An antibody Fv against a Stenotrophomonas DUF1488 protein

The binder covered a surface of a Stenotrophomonas DUF1488 domain-containing protein made up of one face of a helix, neighbouring strands and the loops around them. All structures and outcomes described here came from computational prediction, and none from experiment.

Target sequence: MSEEWIIQIQGYIRRGDARIAAEVCVSTPESVAGETEYRCRVRLSPFWGREVEIAGMDSQQAEKLATDFAKSIIGDELLEDEAGQRIQW

Starting Fv: VH: EVQLVESGGGLVQPGGSLRLSCAASGFTSDENWVHWVRQAPGKGLEWVASILPYVDKKSYADSVKGRFTISADTSKNTAYLQMNSLRAEDTAVYYCARDDDDDDDSETTSPFIFAYWGQGTLVTVSS VL: DIQMTQSPSSLSASVGDRVTITCRASQSISNDLAWYQQKPGKAPKLLIYSADTLQSGVPSRFSGSRSGTDFTLTISSLQPEDFATYYCQQVSIFPFTFGQGTKVEIK

Modelled complex:
Amino acid sequence: MSEEWIIQIQGYIRRGDARIAAEVCVSTPESVAGETEYRCRVRLSPFWGREVEIAGMDSQQAEKLATDFAKSIIGDELLEDEAGQRIQW
Amino acid sequence: EVQLVESGGGLVQPGGSLRLSCAASGFTSDENWVHWVRQAPGKGLEWVASILPYVDKKSYADSVKGRFTISADTSKNTAYLQMNSLRAEDTAVYYCARDDDDDDDSETTSPFIFAYWGQGTLVTVSS
Amino acid sequence: DIQMTQSPSSLSASVGDRVTITCRASQSISNDLAWYQQKPGKAPKLLIYSADTLQSGVPSRFSGSRSGTDFTLTISSLQPEDFATYYCQQVSIFPFTFGQGTKVEIK
């Protein structure tokens, strides 16, 4: 099934003369029936080679923690689209 | 099995500089984060800096920002910590640590896992 | 910055005792908490990651748990080789902060 994203960026970061494909994605919080925790899946390529899960006690906390994690890792990186234009996120 | 060996520690005067090395052996990847953690004598652990060599992504503790520079040479499987403008409070054993991946079967993951540690190298900053 | 408050600062226990060490984060850190054992003169050794996941090669008498921002390391039956200082660390966001440590002494 398709997953909804609260952040979905696919672009590039610049390193010297090279552009490296970059992905910043945070999923909509999900829970399993009967469980109290909510989880967001986070992709931060190339900063992480795999998806990670960030859990919160409710959907709002999961979203905040996942977004804060992504922002902490990305910091002040500049992401660009295919045409080289800055992507704001 | 990944093994890490720190070197470059020693005695230095305040205001001086030292360069620490963290050489890795075994199977390693420039897509894994490398960290420096220090421990002042008789004190607890303090994170200092981290680098992802693949894209040269760096982060520093406020206490060292502007004075210390983390770097890596992937052709040598070695990370470095260049320490400038050293102060007495920088006196510590400096450890390097490296991430490992989660078990592929796990749905719950930590983004950072300091799985491998070196033996540490002592830096003493005194007059 | 996230403060990690670890308690107790030290304890003495006998072989076979159940030992519990706690760590409280100043804000939510998800499950992004690790526990380390450090013996004198040695580097820290990872015991638990993701709050409750046992690192490979670590004895099953060690376990971790989370309740909100409170985290617990439990040694179900203390052994003589468990004399050490234990640290928690949050790895949710930079800077990655450690608790102050808990020294466990064997009677």

Binder residues carry HC (heavy chain) or LC (light chain) and are numbered sequentially along each chain, not by an antibody scheme. Residues without a prefix belong to the target.

At the start, CDR-H2 lay against P46 and F47 and reached R15 and E77. HC P111 and HC F112 in CDR-H3 rested on W48, F69 and I73. The light chain followed the helix from Q61 to I73. This design was the first running best.

Round 1. The swaps were HC K to F at position 57 and HC E to N at position 107, and the variant was predicted to lose affinity. HC K57 had formed a salt bridge with E77 and hydrogen bonds to the backbone of I73 and I74. Phenylalanine lay against F47 and I73 but could supply neither interaction, and light-chain contacts with S72 also disappeared. HC position 107 had no lasting contact either way, making HC F57 the likelier cause.

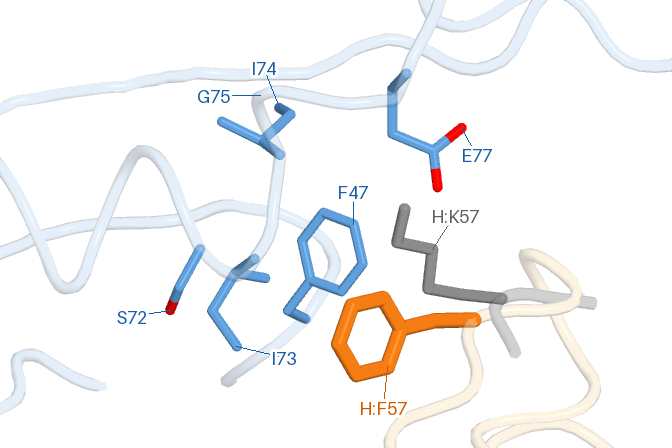
HC K to F at position 57 near F47, I73, I74 and E77, with the old side chain gray, the new one orange and target residues blue. Dashes in these pictures mark polar contacts in a single prediction; the text counts only contacts that most of the models share.

Round 2. With HC Y to H at position 54 and LC S to T at position 30, the design underperformed the running best in the prediction. The smaller HC H54 only grazed P46, where tyrosine had packed. LC T30 leaned on L65 and gave up serine's hydrogen bond to the A55 backbone. Either loss could have mattered, and both swaps were dropped.

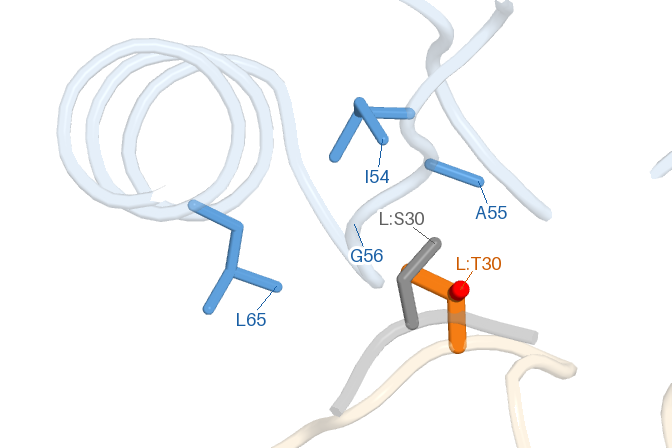
LC S to T at position 30, beside I54, A55 and L65.

Round 3. HC V to I at position 55 and LC D to L at position 32 made the modelled binder much stickier. HC I55 kept the backbone hydrogen bond to R15 and the packing on P46 and F47, and touched I13 in place of I20. LC D32 had hardly reached I54, whereas leucine settled against F69. HC P111 also gained V52, and HC F112 gained F69. Replacing a charge beside an aromatic ring with a nonpolar group plausibly helped, though neither swap was tested alone. This became the running best.

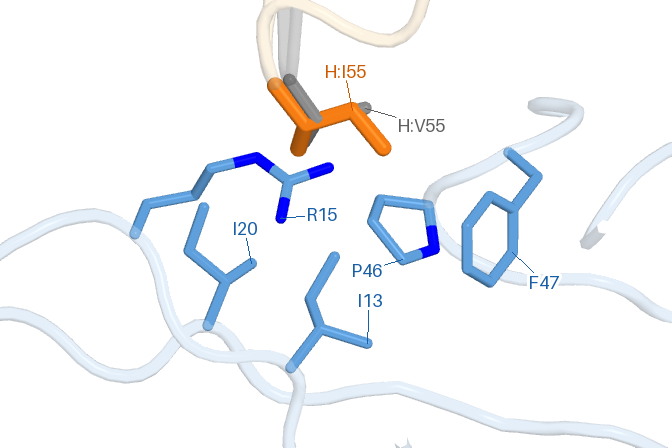
HC V to I at position 55, among I13, R15, I20, P46 and F47.

Round 4. The bottom line on HC S to A at position 106 and LC S to F at position 92 was improved predicted binding. LC S92 had only brushed F69, but phenylalanine spread across L65, D68 and F69 on the helix. HC position 106 went from a faint touch on R50 to no stable contact. The added helix coverage was the likelier source of the gain, and both swaps were carried forward.

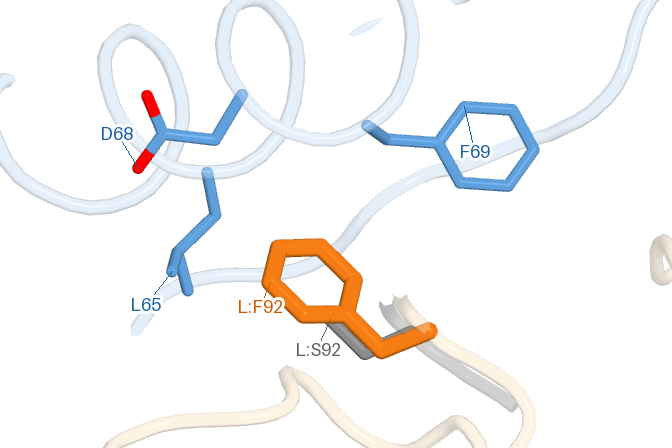
LC S to F at position 92, with L65, D68 and F69.

Round 5. The variant with HC L to W at position 52 and HC P to I at position 111 was expected to lose affinity. HC I111 met the same W48, V52 and F69 as proline. HC W52 added P46 to its F47 contact, but HC I55 lost P46, its backbone bond to R15 passed to HC Y54, and HC W33 lost its bond to the F47 backbone. The indole may have crowded CDR-H2, or CDR-H3 may have missed proline's rigidity. Neither swap was kept.

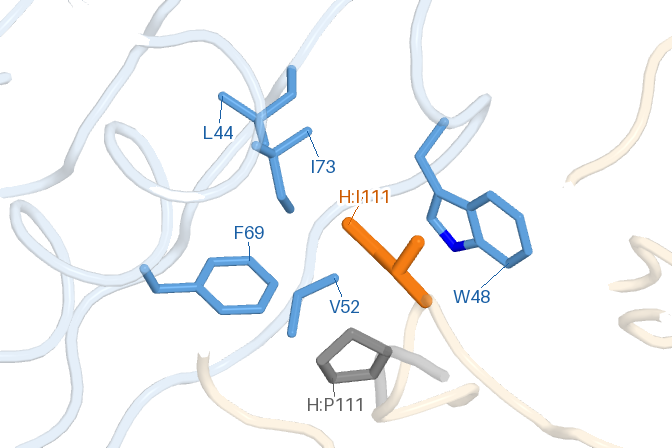
HC P to I at position 111, near W48, V52, F69 and I73.

Round 6. Combining HC K to S at position 57 with LC S to N at position 30 roughly matched the running best in computed binding. HC S57 replaced the E77 salt bridge with a hydrogen bond. LC N30 preserved the A55 backbone bond and added packing on I54 and A55, while the links from LC S28 to Q61 and LC R66 to E37 lapsed. Gains and losses may have cancelled, and the running best stood.

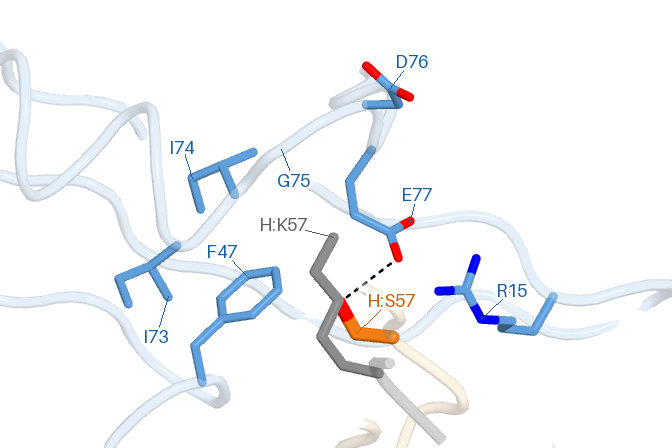
HC K to S at position 57, near F47, I74 and E77.

Round 7. HC I to F at position 55 and HC P to V at position 111 left the modelled binder about as sticky as before. Both newcomers reproduced the existing contacts: HC F55 with R15, I20, P46 and F47, and HC V111 with W48, V52 and F69. These sites appeared to accept other nonpolar shapes, which shifted suspicion for round 5 toward the tryptophan. The swaps were set aside.

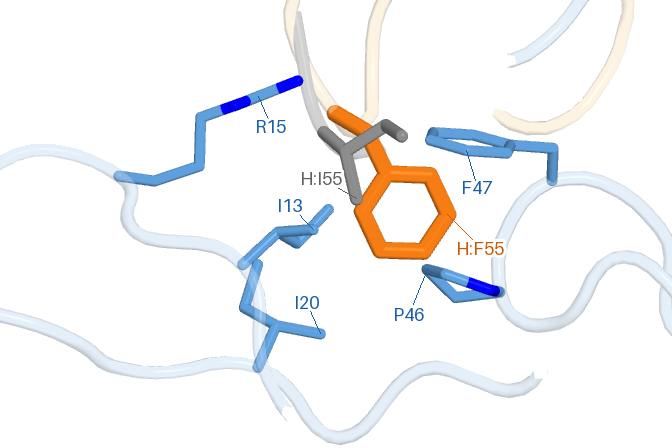
HC I to F at position 55, with R15, I20, P46 and F47.

Round 8. For LC S to T at position 30 and LC I to L at position 93, predicted binding was essentially unaffected. LC T30 again forfeited the A55 bond, this time lying against I54. LC L93 added D68 to its S72 contact as LC F92 lost D68. Threonine's being tolerated here hinted that HC H54 had been the liability in round 2. The running best was unchanged.

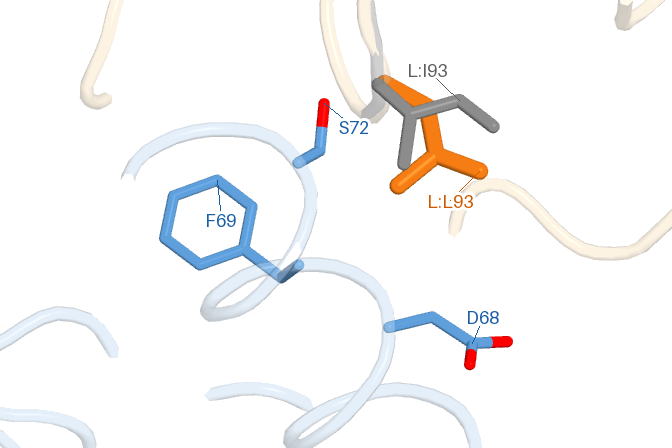
LC I to L at position 93, beside D68, F69 and S72.

Round 9. HC K to E at position 57 and HC D to L at position 103 gave a variant expected to keep about the same affinity. The reversed charge put HC E57 close to the like-charged E77, but it found a salt bridge with R15, which may have compensated. HC L103 hydrogen-bonded to R50 through its backbone, where aspartate had made only glancing contact. Neither swap was adopted.

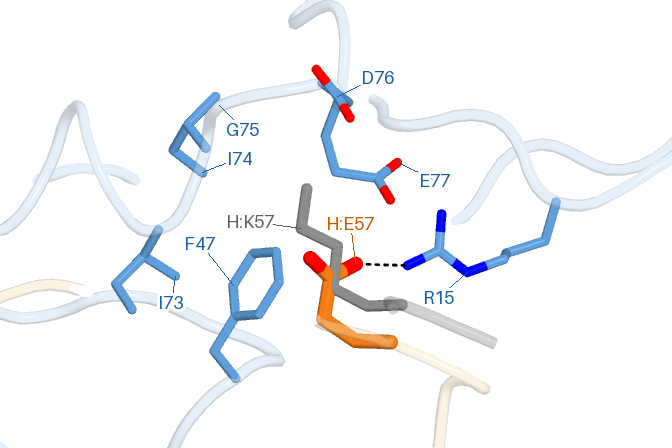
HC K to E at position 57, with R15, F47 and E77.

Round 10. With HC D to A at position 101 and LC S to D at position 30, the design came out level with the running best in the prediction. HC D101 had scarcely touched R50, so alanine removed little direct contact. LC D30 retained the A55 backbone bond and packed on that residue, apparently standing in for serine. The running best stayed.

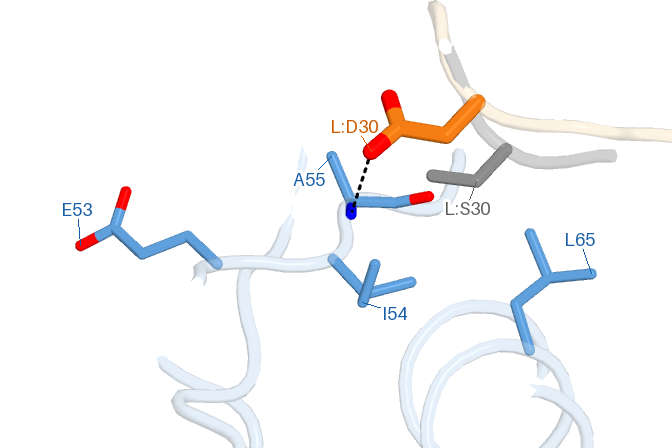
LC S to D at position 30, near I54, A55 and L65.

Round 11. HC T to S at position 108 and LC F to Y at position 92 made the modelled binder no more or less sticky. HC S108 exchanged threonine's packing on E51 and E53 for a backbone bond to R50. LC Y92 still covered L65 and F69, losing D68 but hydrogen-bonding to the L65 backbone. The ring seemed to serve with or without a hydroxyl, and neither swap was retained.

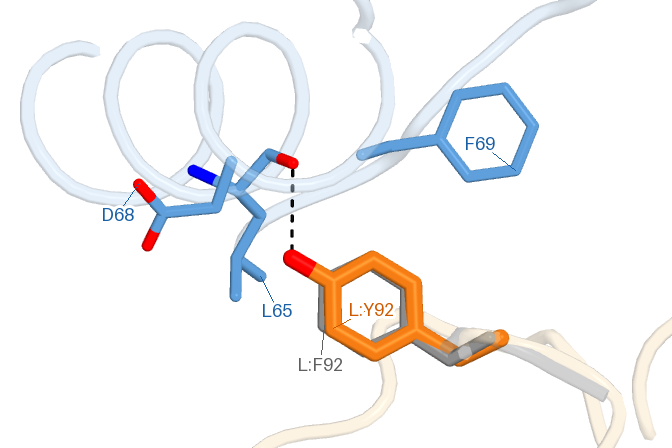
LC F to Y at position 92, with L65, D68 and F69.

Round 12. The result for HC D to S at position 103 and LC I to R at position 93 was little change in predicted binding. HC S103 made no persistent contact. LC R93 lost isoleucine's packing on S72 and merely skimmed S72 and D68, forming no salt bridge. Both side chains looked peripheral, and the running best remained.

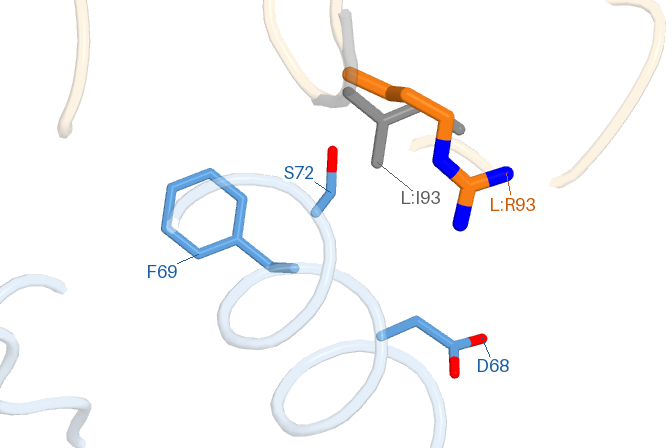
LC I to R at position 93, near D68, F69 and S72.

Round 13. The variant with HC T to V at position 109 and LC F to Y at position 94 was predicted to gain affinity. HC V109 kept the R50 contact and the backbone-to-backbone bond with E51, and added W48 and V52. Valine has threonine's shape with a methyl in place of the hydroxyl, which probably suited those nonpolar neighbours. LC Y94 kept its backbone bond to S72 and also packed against it. Either could have contributed, and both entered the running best.

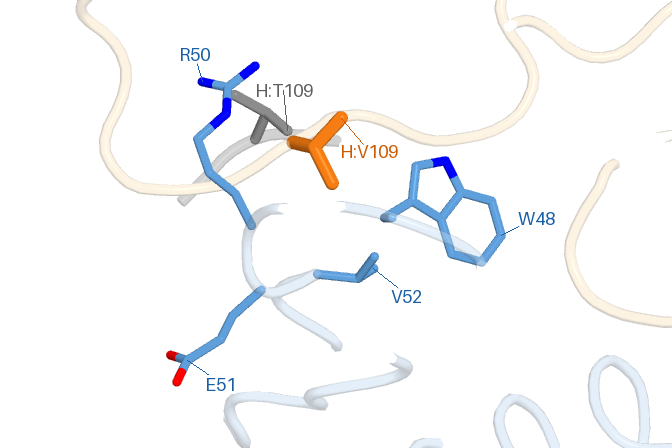
HC T to V at position 109, among W48, R50, E51 and V52.

Round 14. Pairing HC L to F at position 52 with HC K to E at position 57 about equalled the running best in computed binding. HC F52 reached P46 as well as F47, without displacing HC I55 as tryptophan had appeared to. HC E57 lay against F47 and L78, with no salt bridge and none of lysine's hydrogen bonds. The contacts did not clearly explain why that loss was tolerated. Neither swap went forward.

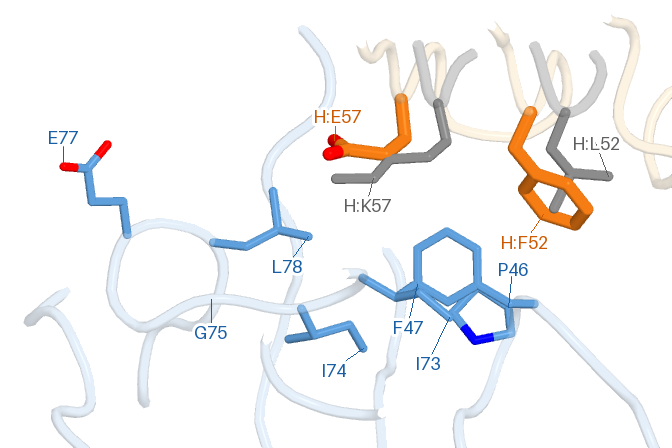
HC K to E at position 57 and HC L to F at position 52, with P46, F47, E77 and L78.

Round 15. LC S to M at position 30 and LC Y to H at position 94 made the modelled binder far less sticky. LC M30 traded the A55 bond for packing on I54, A55 and L65. LC H94 added hydrogen bonds to S72 but lost tyrosine's packing, and HC D103 and HC A106 lost their backbone bonds to R50. Losing the A55 bond had been tolerated in round 8, so methionine's length or the smaller, more polar ring seemed likelier causes. Both were discarded.

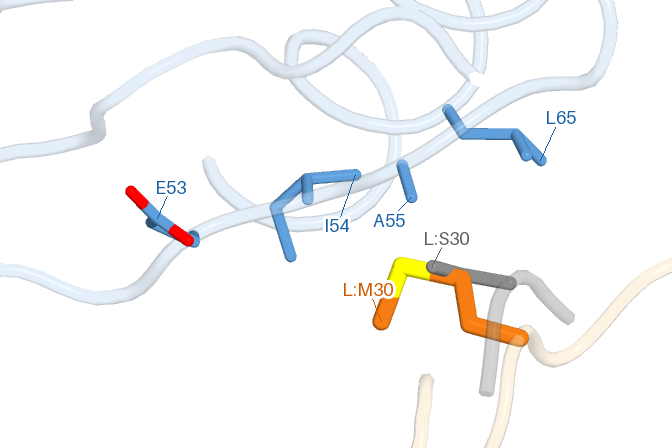
LC S to M at position 30, beside I54, A55 and L65.

Round 16. The verdict on HC K to L at position 57 and LC F to R at position 92 was much poorer predicted binding. HC L57 touched F47 and L78 without lysine's polar bonds, and HC I55 lost R15 and P46. LC R92 formed a salt bridge with D68 but left F69. Because HC E57 had made the same contacts without penalty in round 14, removing the ring from the helix was the stronger suspect, although leucine could not be cleared. The running best held.

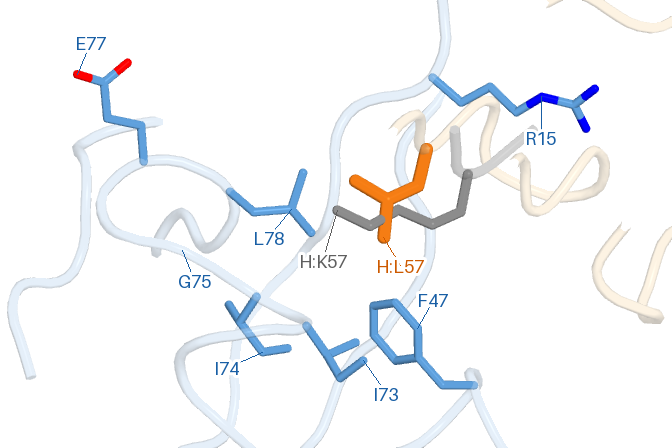
HC K to L at position 57, near F47, E77 and L78.

The best design overall came from round 13. It carried HC I55, HC A106, HC V109, LC L32, LC F92 and LC Y94, and was predicted to bind far better than the start, with a confidently modelled interface.

Final Fv: VH: EVQLVESGGGLVQPGGSLRLSCAASGFTSDENWVHWVRQAPGKGLEWVASILPYIDKKSYADSVKGRFTISADTSKNTAYLQMNSLRAEDTAVYYCARDDDDDDDAETVSPFIFAYWGQGTLVTVSS VL: DIQMTQSPSSLSASVGDRVTITCRASQSISNLLAWYQQKPGKAPKLLIYSADTLQSGVPSRFSGSRSGTDFTLTISSLQPEDFATYYCQQVFIYPFTFGQGTKVEIK

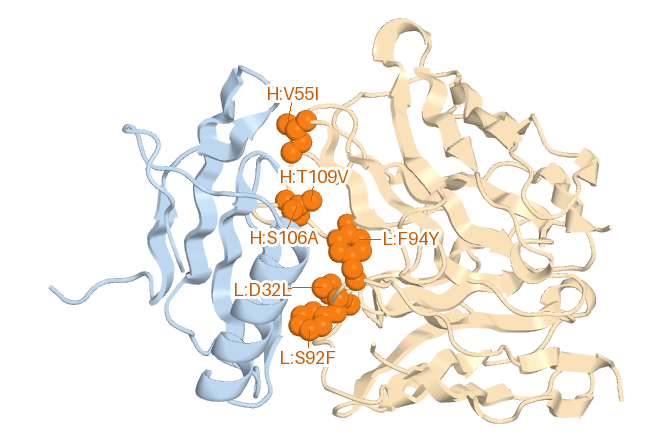
The final complex, with the target pale blue, the binder pale orange and side chains that differ from the start as orange spheres.

Since swaps always came in pairs, the preferences at individual positions were inferences. Above all, the predictions favored nonpolar coverage of W48, V52, L65 and F69: leucine at LC 32, phenylalanine or tyrosine at LC 92, valine at HC 109, and proline or valine at HC 111, alongside HC F112. At P46 and F47 they favored leucine or phenylalanine at HC 52 and isoleucine or phenylalanine at HC 55. Tyrosine suited LC 94, against S72. Backbone hydrogen bonds to R15, R50, E51 and S72 framed this packing.

At the edges, the predictions accepted lysine, serine or glutamate at HC 57 and small polar residues at LC 30, and gained nothing evident from changes at HC 101, HC 103 or LC 93. The choices to avoid, each seen only in designs predicted to bind worse, were phenylalanine or leucine at HC 57, tryptophan at HC 52, isoleucine at HC 111, histidine at HC 54 or LC 94, methionine at LC 30, and arginine in place of the ring at LC 92.